Client: My target is an exo-alpha-sialidase from Actinomycetota, possibly just one domain: MVPEPPVLSLPRLVAAASSGSTVVAVLALRPPLAVSHDAGLTWRESGRGLPAGRAVAIADDDPDTILYAARNRLYLSRDGGRFWQAVAVELPEIEAVALIG

My starting antibody Fv is: VH: EVQLQESGPSLVKPSQTLSLTCSVTGDSITSNLWSWIRKFPGNKLEYMGYISSRGKTYYHPSLKSRISITRDTSKNQYYLQLNSVTTEDTATYYCASSMGEVWGAGTTVTVSS VL: DIVLTQSPATLSVTPGDSVSLSCRASQSIDELLHWYQQKSHESPRLLIKYADTLESGIPSRFSGSGSGTDFTLSINSVETEDFGMYFCQQSFRLPPTFGGGTKLEIK

Predicted starting complex, target first:
Amino acid sequence: MVPEPPVLSLPRLVAAASSGSTVVAVLALRPPLAVSHDAGLTWRESGRGLPAGRAVAIADDDPDTILYAARNRLYLSRDGGRFWQAVAVELPEIEAVALIG
Amino acid sequence: EVQLQESGPSLVKPSQTLSLTCSVTGDSITSNLWSWIRKFPGNKLEYMGYISSRGKTYYHPSLKSRISITRDTSKNQYYLQLNSVTTEDTATYYCASSMGEVWGAGTTVTVSS
Amino acid sequence: DIVLTQSPATLSVTPGDSVSLSCRASQSIDELLHWYQQKSHESPRLLIKYADTLESGIPSRFSGSGSGTDFTLSINSVETEDFGMYFCQQSFRLPPTFGGGTKLEIK
């Protein structure tokens, strides 16, 4: 079966990242995150208590490890966006992030 | 529906190793992060550590020298080992999905001579 | 470690009363605060994530509020099945830590 082209029709999409069939989207809404584990077929909300942000990354070798940048703080999930923790360092307002490896 | 069940001895002698098993049904152990949490007498809860979907572990710093969390993917089980126990390790031990989404029934372990 | 202080330690009420339980953090944890219920001889049950988000299957008489350091769990019209222990948990920083609990008991 030929896969359909990926189409992200989420409301107010700001940023997205994918690793395998996991897709994480940053929305200009509350909650600020949506997560799919089936390549965008179904979505669940994530991070309702987190502030609005502009960037997200997923570890290439671990789709459960997600980094989310919001204002001057990084948030990390180790369970696919089910729970989030803050990274200890506070930085100037962050506009982009990447996870290497 | 995810279900977790702890098993192991209810009594362990001081200085021995506490070994517990968590049996998981309704989800593959390689599809989630899995935790051990304990509740001491007096209702104090302590997060002990986890094993991730990829087999990476995290341990509470106070336990890091004597804790080990492992898994057997063919049995869909993960395990807690706590070495050199003392009476202060007497607690009810729970396994849990993620950081506490679904919890097992719990097993009470007493450390006593 | 981030310390969570719950108050009161015990809250005695009659079914039908509305109650509020407090959780205070030793530092700001944004909204990364979660609430659990544990009835006697049962495992804990997740009620609320991220201060105010009710878990699926939890009755709407439960609600949560707060941010930063001060958080509240509210139960509108307590029912007999609501008696038990309530714990807050922070996920802001590893290790996750729990409050000491509030026992909700019948007057």

Where does it sit?

Consultant: Mostly on loops. Numbering each chain sequentially, the site includes the target's basic Arg30, Arg48, Arg73, Arg78 and Arg82, acidic Asp61, Asp62, Asp64 and Asp79, and the stretch from Phe83 to Ala86. All structures and outcomes here are model predictions, plausible but unverified by measurement.

Client: Heavy Asn32 grazes target Arg82; light Phe92 packs against target Arg73 and Ala86, also hydrogen-bonding backbone to backbone with Ala86. How does heavy p.Asn32His/light p.Phe92Leu fare?

Consultant: Far worse than the start, by prediction. No reliable pose emerges. Leucine may cover less surface than the ring, but either mutation could be responsible.

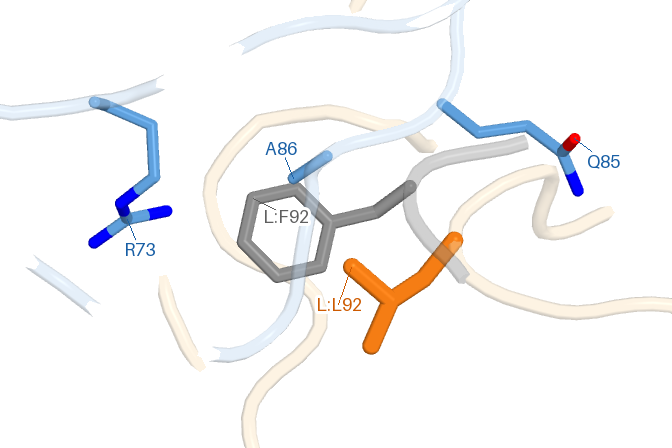
Light p.Phe92Leu beside target Arg73, Gln85 and Ala86, with the old side chain gray, the new orange and the target blue. These views use one predicted model apiece and draw its polar contacts as dashes; some don't hold up in repeat predictions, and the text doesn't count them.

Client: Heavy Tyr50 packs against and hydrogen-bonds to target Arg78; light Ser91 bonds to target Trp84's backbone. Does heavy p.Tyr50Trp/light p.Ser91Met weaken or strengthen binding?

Consultant: Predicted binding weakens greatly, and the pose is uncertain. Methionine may be too bulky so close to the target's backbone, though it isn't tested alone.

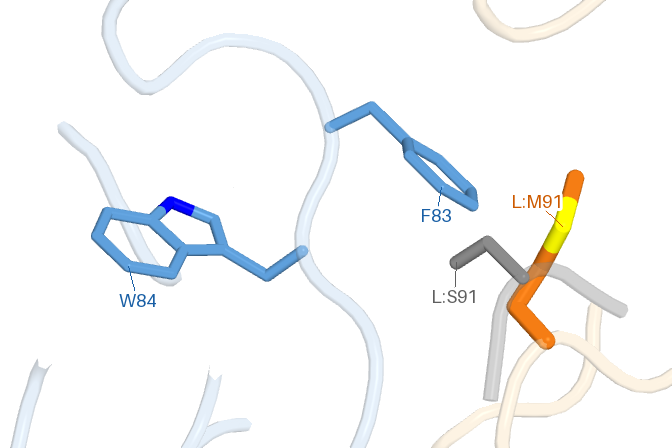
Light p.Ser91Met beside target Phe83 and Trp84.

Client: Heavy Ser98 bonds to target Asp79 and touches Phe83; light Asp30 forms a salt bridge with target Arg73 and a hydrogen bond with Tyr75. How does heavy p.Ser98Asn/light p.Asp30Gly alter recognition?

Consultant: Modelled recognition worsens sharply, without a trustworthy pose. Glycine cannot form that salt bridge, and asparagine may crowd serine's spot.

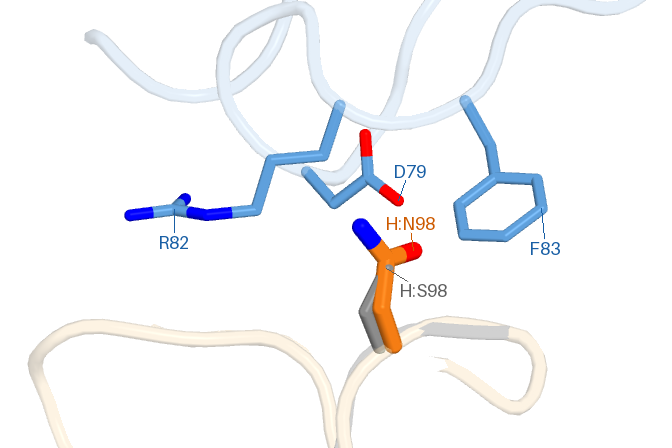
Heavy p.Ser98Asn, overlaid on the earlier pose, beside target Asp79, Arg82 and Phe83.

Client: With only that serine's contacts to target Asp79 and Phe83 at stake, does heavy p.Ser98Asp hold on as well?

Consultant: No, it is expected to hold less well. Its placement is unsure, but swapping a hydrogen-bond donor for a carboxylate probably repels Asp79.

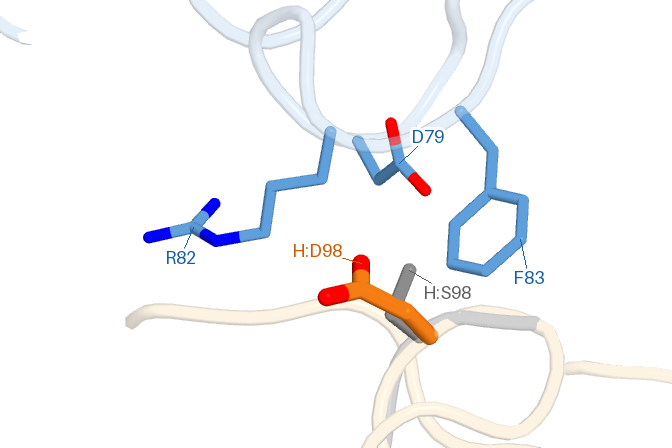
Heavy p.Ser98Asp, overlaid on the earlier pose, beside target Asp79, Arg82 and Phe83.

Client: Heavy Tyr50 engages target Arg78, while heavy Arg54 bonds to target Asp61's backbone and lies against Asp62. How does heavy p.Tyr50Gln/p.Arg54Asn fare?

Consultant: Much worse in the model, with no dependable pose. Losing an aromatic face against arginine, or a positive charge beside an acidic loop, could explain it.

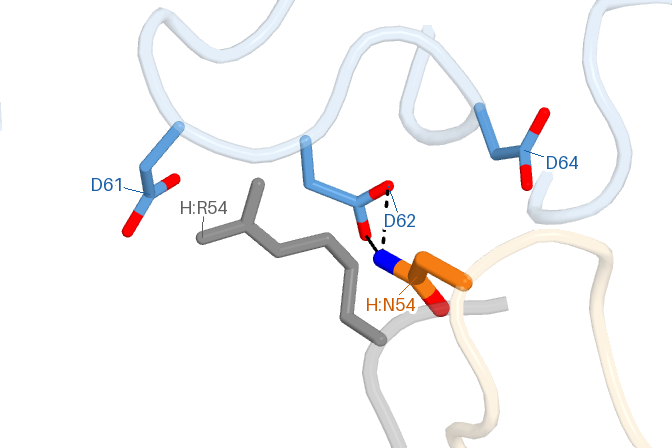
Heavy p.Arg54Asn beside target Asp61, Asp62 and Asp64.

Client: Light Glu31 and Tyr50 both touch target Gly49; the tyrosine also packs against target Trp84 and bonds to the backbones of Arg82 and Trp84. Does light p.Glu31Arg/p.Tyr50Phe weaken or strengthen binding?

Consultant: Computed binding weakens, and the pose is doubtful. Arginine adds positive charge near the target's arginines, while phenylalanine offers no side-chain hydrogen bonds; either might hurt.

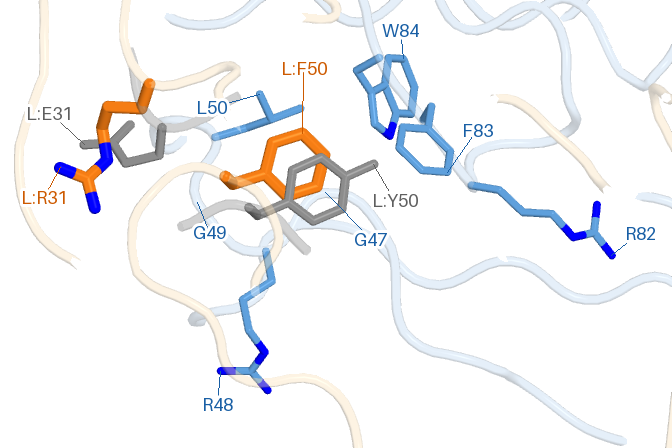
Light p.Glu31Arg/p.Tyr50Phe beside target Arg48, Gly49, Arg82 and Trp84.

Client: Light Leu32 rests on target Leu50, Tyr75 and Gln85, and light Leu94 on target Arg78 and Gln85. How does light p.Leu32Phe/p.Leu94Met alter recognition?

Consultant: Recognition is predicted to worsen. No pose is convincing, so I can only suspect that the ring fits poorly in Leu32's niche.

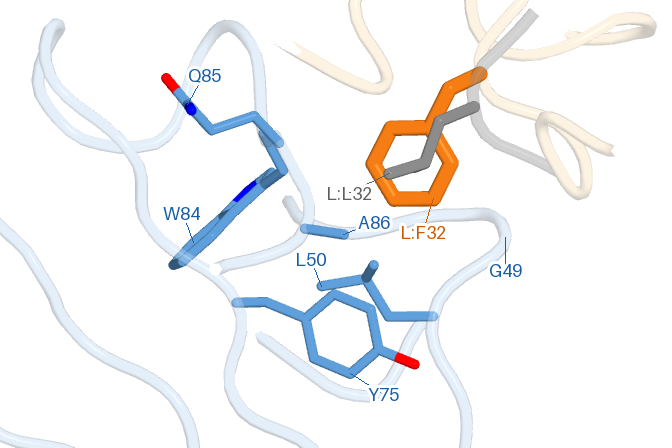
Light p.Leu32Phe beside target Leu50, Tyr75 and Gln85.

Client: Light Asp30 pairs with target Arg73 and Tyr75, and light Leu32 sits in that niche. Does light p.Asp30Asn/p.Leu32Ala hold on as well?

Consultant: No, its predicted hold is far poorer and its pose unresolved. Losing both charge and hydrophobic bulk is the likely cost. The start remains the current lead.

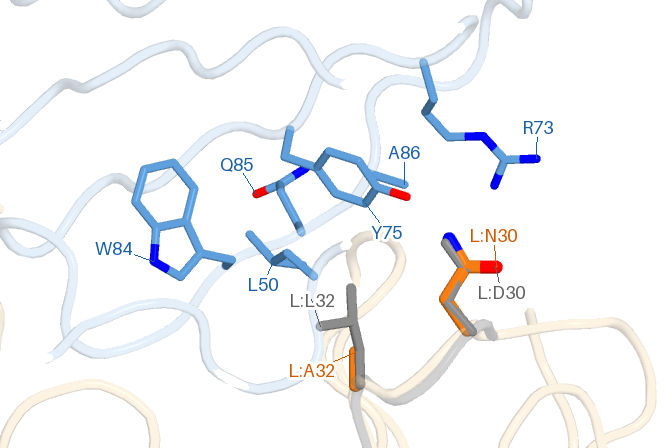
Light p.Asp30Asn/p.Leu32Ala, overlaid on the earlier pose, beside target Leu50, Arg73 and Tyr75.

Client: Again heavy Asn32, skimming target Arg82, and light Asp30, bonded to target Arg73 and Tyr75: how does heavy p.Asn32Gly/light p.Asp30Glu fare?

Consultant: Better by prediction, so it becomes the current lead. Heavy Gly32's backbone bonds to target Asp64. Light Glu30 keeps both polar contacts and also packs against Tyr75, while light Tyr50 reaches target Gly47. Glycine's flexibility and glutamate's reach may each help.

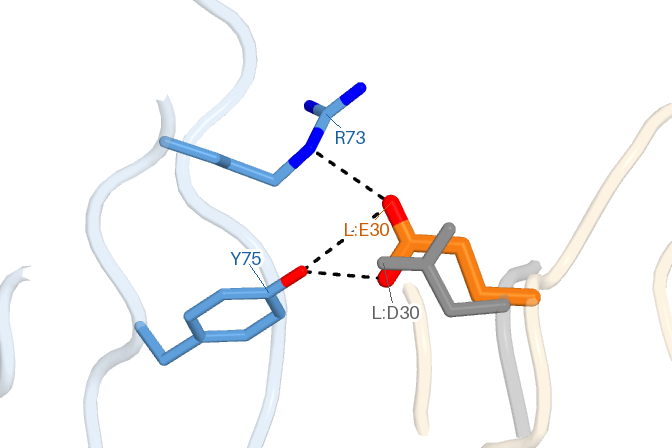
Light p.Asp30Glu beside target Arg73 and Tyr75.

Client: Heavy Gly100, in CDR-H3, only brushes target Phe83. Does heavy p.Gly100Leu weaken or strengthen binding?

Consultant: Expected binding weakens severely, with no credible pose. Contacts don't explain this; perhaps the loop's shape needs glycine.

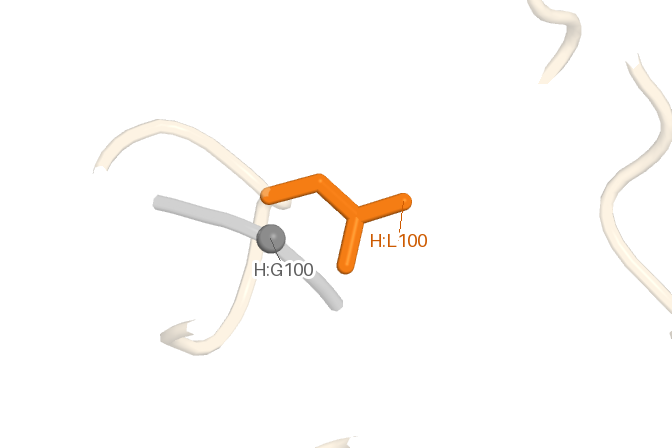
Heavy p.Gly100Leu, with no target residue near enough to draw.

Client: In the current lead, light Glu31 salt-bridges target Arg30 and touches Gly49, while light Leu32 touches target Gln85. How does light p.Glu31Asp/p.Leu32Ile alter recognition?

Consultant: Computed recognition worsens greatly, leaving the pose uncertain. Both swaps are conservative, but a shorter side chain or a branch nearer the backbone may spoil the packing.

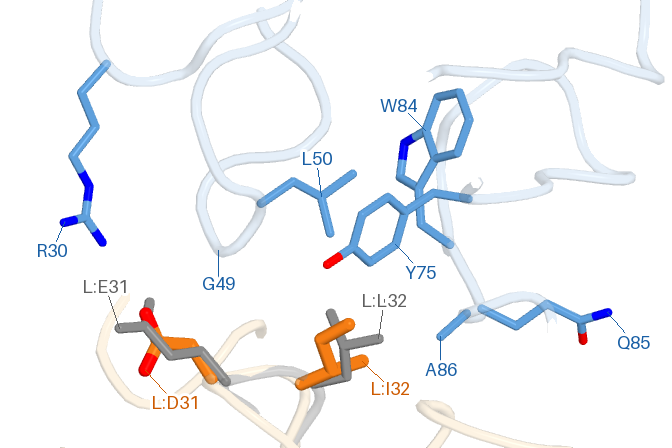
Light p.Glu31Asp/p.Leu32Ile beside target Arg30, Gly49 and Gln85.

Client: Heavy Ser53 bonds to target Asp62 and Asp64; heavy Ser98 bonds to target Asp79 and packs against it and Phe83. Does heavy p.Ser53Tyr/p.Ser98Thr hold on as well?

Consultant: No, far less well in the model, and it cannot be placed reliably. Both keep a hydroxyl, so added bulk is the suspect.

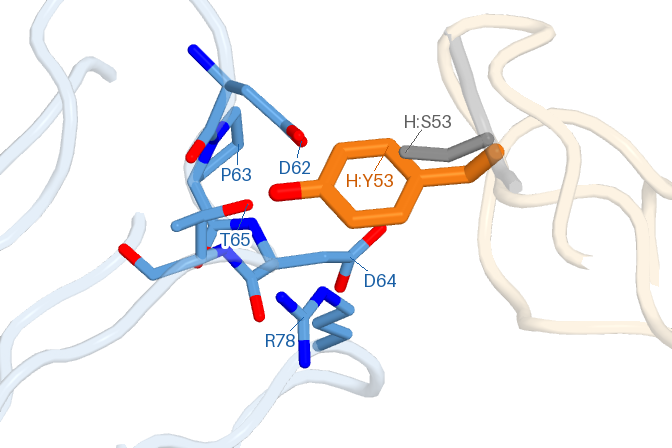
Heavy p.Ser53Tyr, overlaid on the earlier pose, beside target Asp62, Pro63 and Asp64.

Client: Light Glu31 still contacts target Arg30 and Gly49. How does light p.Glu31Met fare?

Consultant: It is predicted to fare better and becomes the current lead. Methionine keeps the Gly49 packing without the salt bridge. Contacts alone don't explain the gain, but an uncharged chain may settle against Gly49 more easily, having less water to shed.

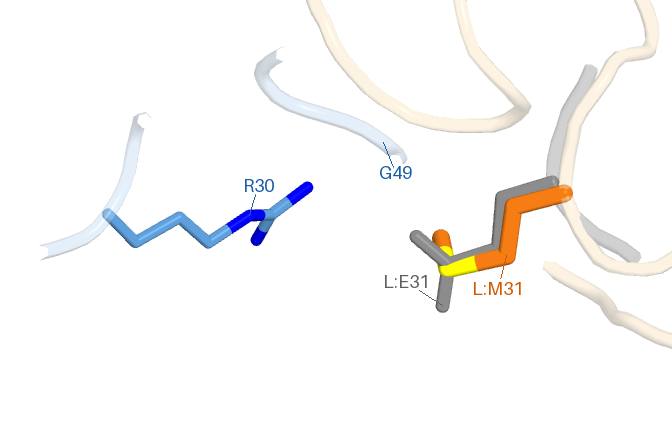
Light p.Glu31Met beside target Arg30 and Gly49.

Client: Heavy Tyr50 bonds to target Arg78, and heavy Met99 leans on target Phe83. Does heavy p.Tyr50Trp/p.Met99Tyr weaken or strengthen binding?

Consultant: Neither; predicted binding is about steady, so the current lead stays. Trp50 packs against Arg78 without the hydrogen bond, and Tyr99 keeps the Phe83 contact. Tryptophan seems tolerable here, which casts suspicion on light Met91 in the earlier pairing, though the backgrounds differ.

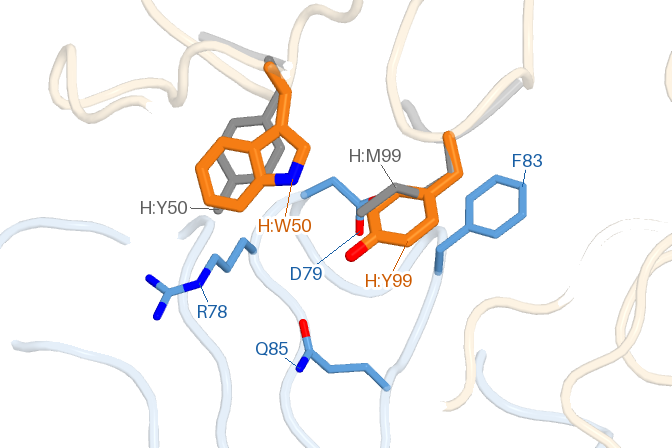
Heavy p.Tyr50Trp/p.Met99Tyr beside target Arg78, Asp79, Phe83 and Gln85.

Client: Heavy Met99 touches target Phe83; light Tyr50 touches target Gly49 and bonds to Arg82's backbone. How does heavy p.Met99Tyr/light p.Tyr50Glu alter recognition?

Consultant: Modelled recognition improves, making this the current lead. Heavy Tyr99 packs against Phe83. Light Glu50 lies against target Gly47 and Gly49, bonding to the backbones of Arg48 and Gly49, and light Leu32 picks up target Trp84. A carboxylate probably suits that loop's backbone amides, though neither mutation is isolated.

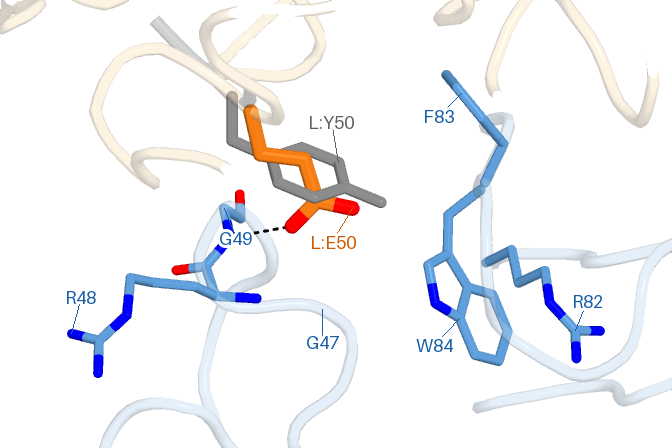
Light p.Tyr50Glu beside target Gly47, Arg48, Gly49 and Arg82.

Client: Light Thr53 rests on target Arg48, and light Leu94 now scarcely reaches target Arg78 and Gln85. Does light p.Thr53Gln/p.Leu94Asn hold on as well?

Consultant: Yes, and better still by prediction, so it becomes the current lead. Light Gln53 keeps the Arg48 packing, and light Asn94 bonds to Gln85. Heavy Tyr99 now packs against and bonds to Gln85 too, and heavy Ser53 packs against target Asp64. Light Leu32 loses target Trp84 and Gln85, and heavy Ser98 its packing against Asp79. Polar partners for Gln85 plausibly outweigh those losses.

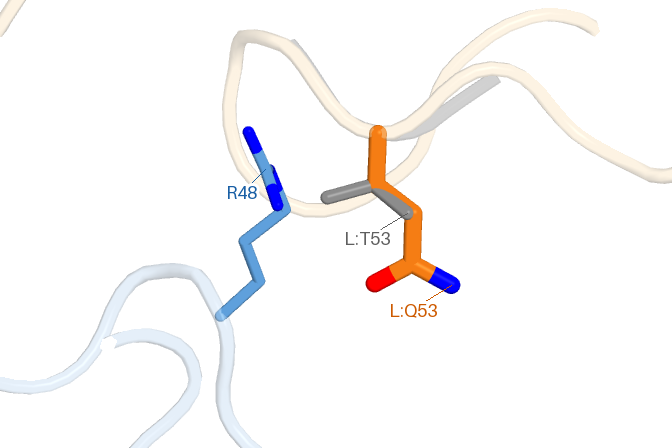
Light p.Thr53Gln beside target Arg48.

Client: Which design is best overall?

Consultant: That one, with a confidently modelled interface and a prediction far better than the start's. It carries heavy p.Asn32Gly/p.Met99Tyr and light p.Asp30Glu/p.Glu31Met/p.Tyr50Glu/p.Thr53Gln/p.Leu94Asn.

Its sequence is: VH: EVQLQESGPSLVKPSQTLSLTCSVTGDSITSGLWSWIRKFPGNKLEYMGYISSRGKTYYHPSLKSRISITRDTSKNQYYLQLNSVTTEDTATYYCASSYGEVWGAGTTVTVSS VL: DIVLTQSPATLSVTPGDSVSLSCRASQSIEMLLHWYQQKSHESPRLLIKEADQLESGIPSRFSGSGSGTDFTLSINSVETEDFGMYFCQQSFRNPPTFGGGTKLEIK

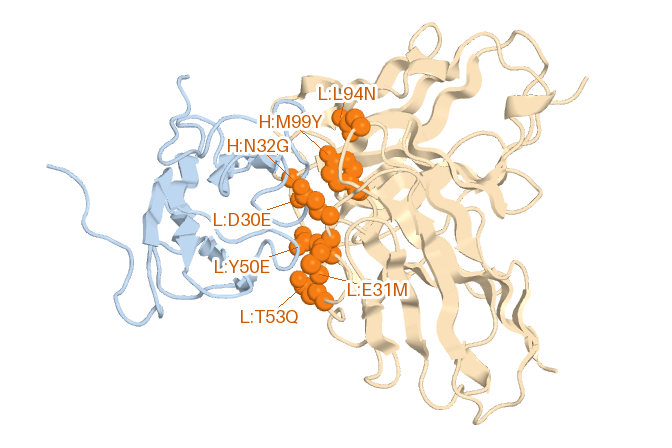
The final complex, target pale blue and binder pale orange, with side chains changed from the start as orange spheres.

Client: So what does this target want from a binder?

Consultant: The predictions favor acids facing its basic side: light Glu30 at target Arg73, light Asp52 at Arg30 and Arg48, heavy Glu101 at Arg82, and light Glu50 along the Arg48 and Gly49 backbone. Its aspartates suit hydrogen-bond donors, namely heavy Ser53, Arg54, Ser98 and the Gly32 backbone.

They also favor aromatics at heavy 50 against target Arg78, heavy 99 against Phe83 and light 92 against Ala86, with light Met31 on Gly49, light Leu32 on Leu50 and a polar light Asn94 at Gln85.

The clearest things to avoid are aspartate at heavy 98 and leucine at heavy 100. Paired mutations also caution against neutralizing light 30, replacing light Leu32, or enlarging heavy Ser53, heavy Ser98 or light Ser91.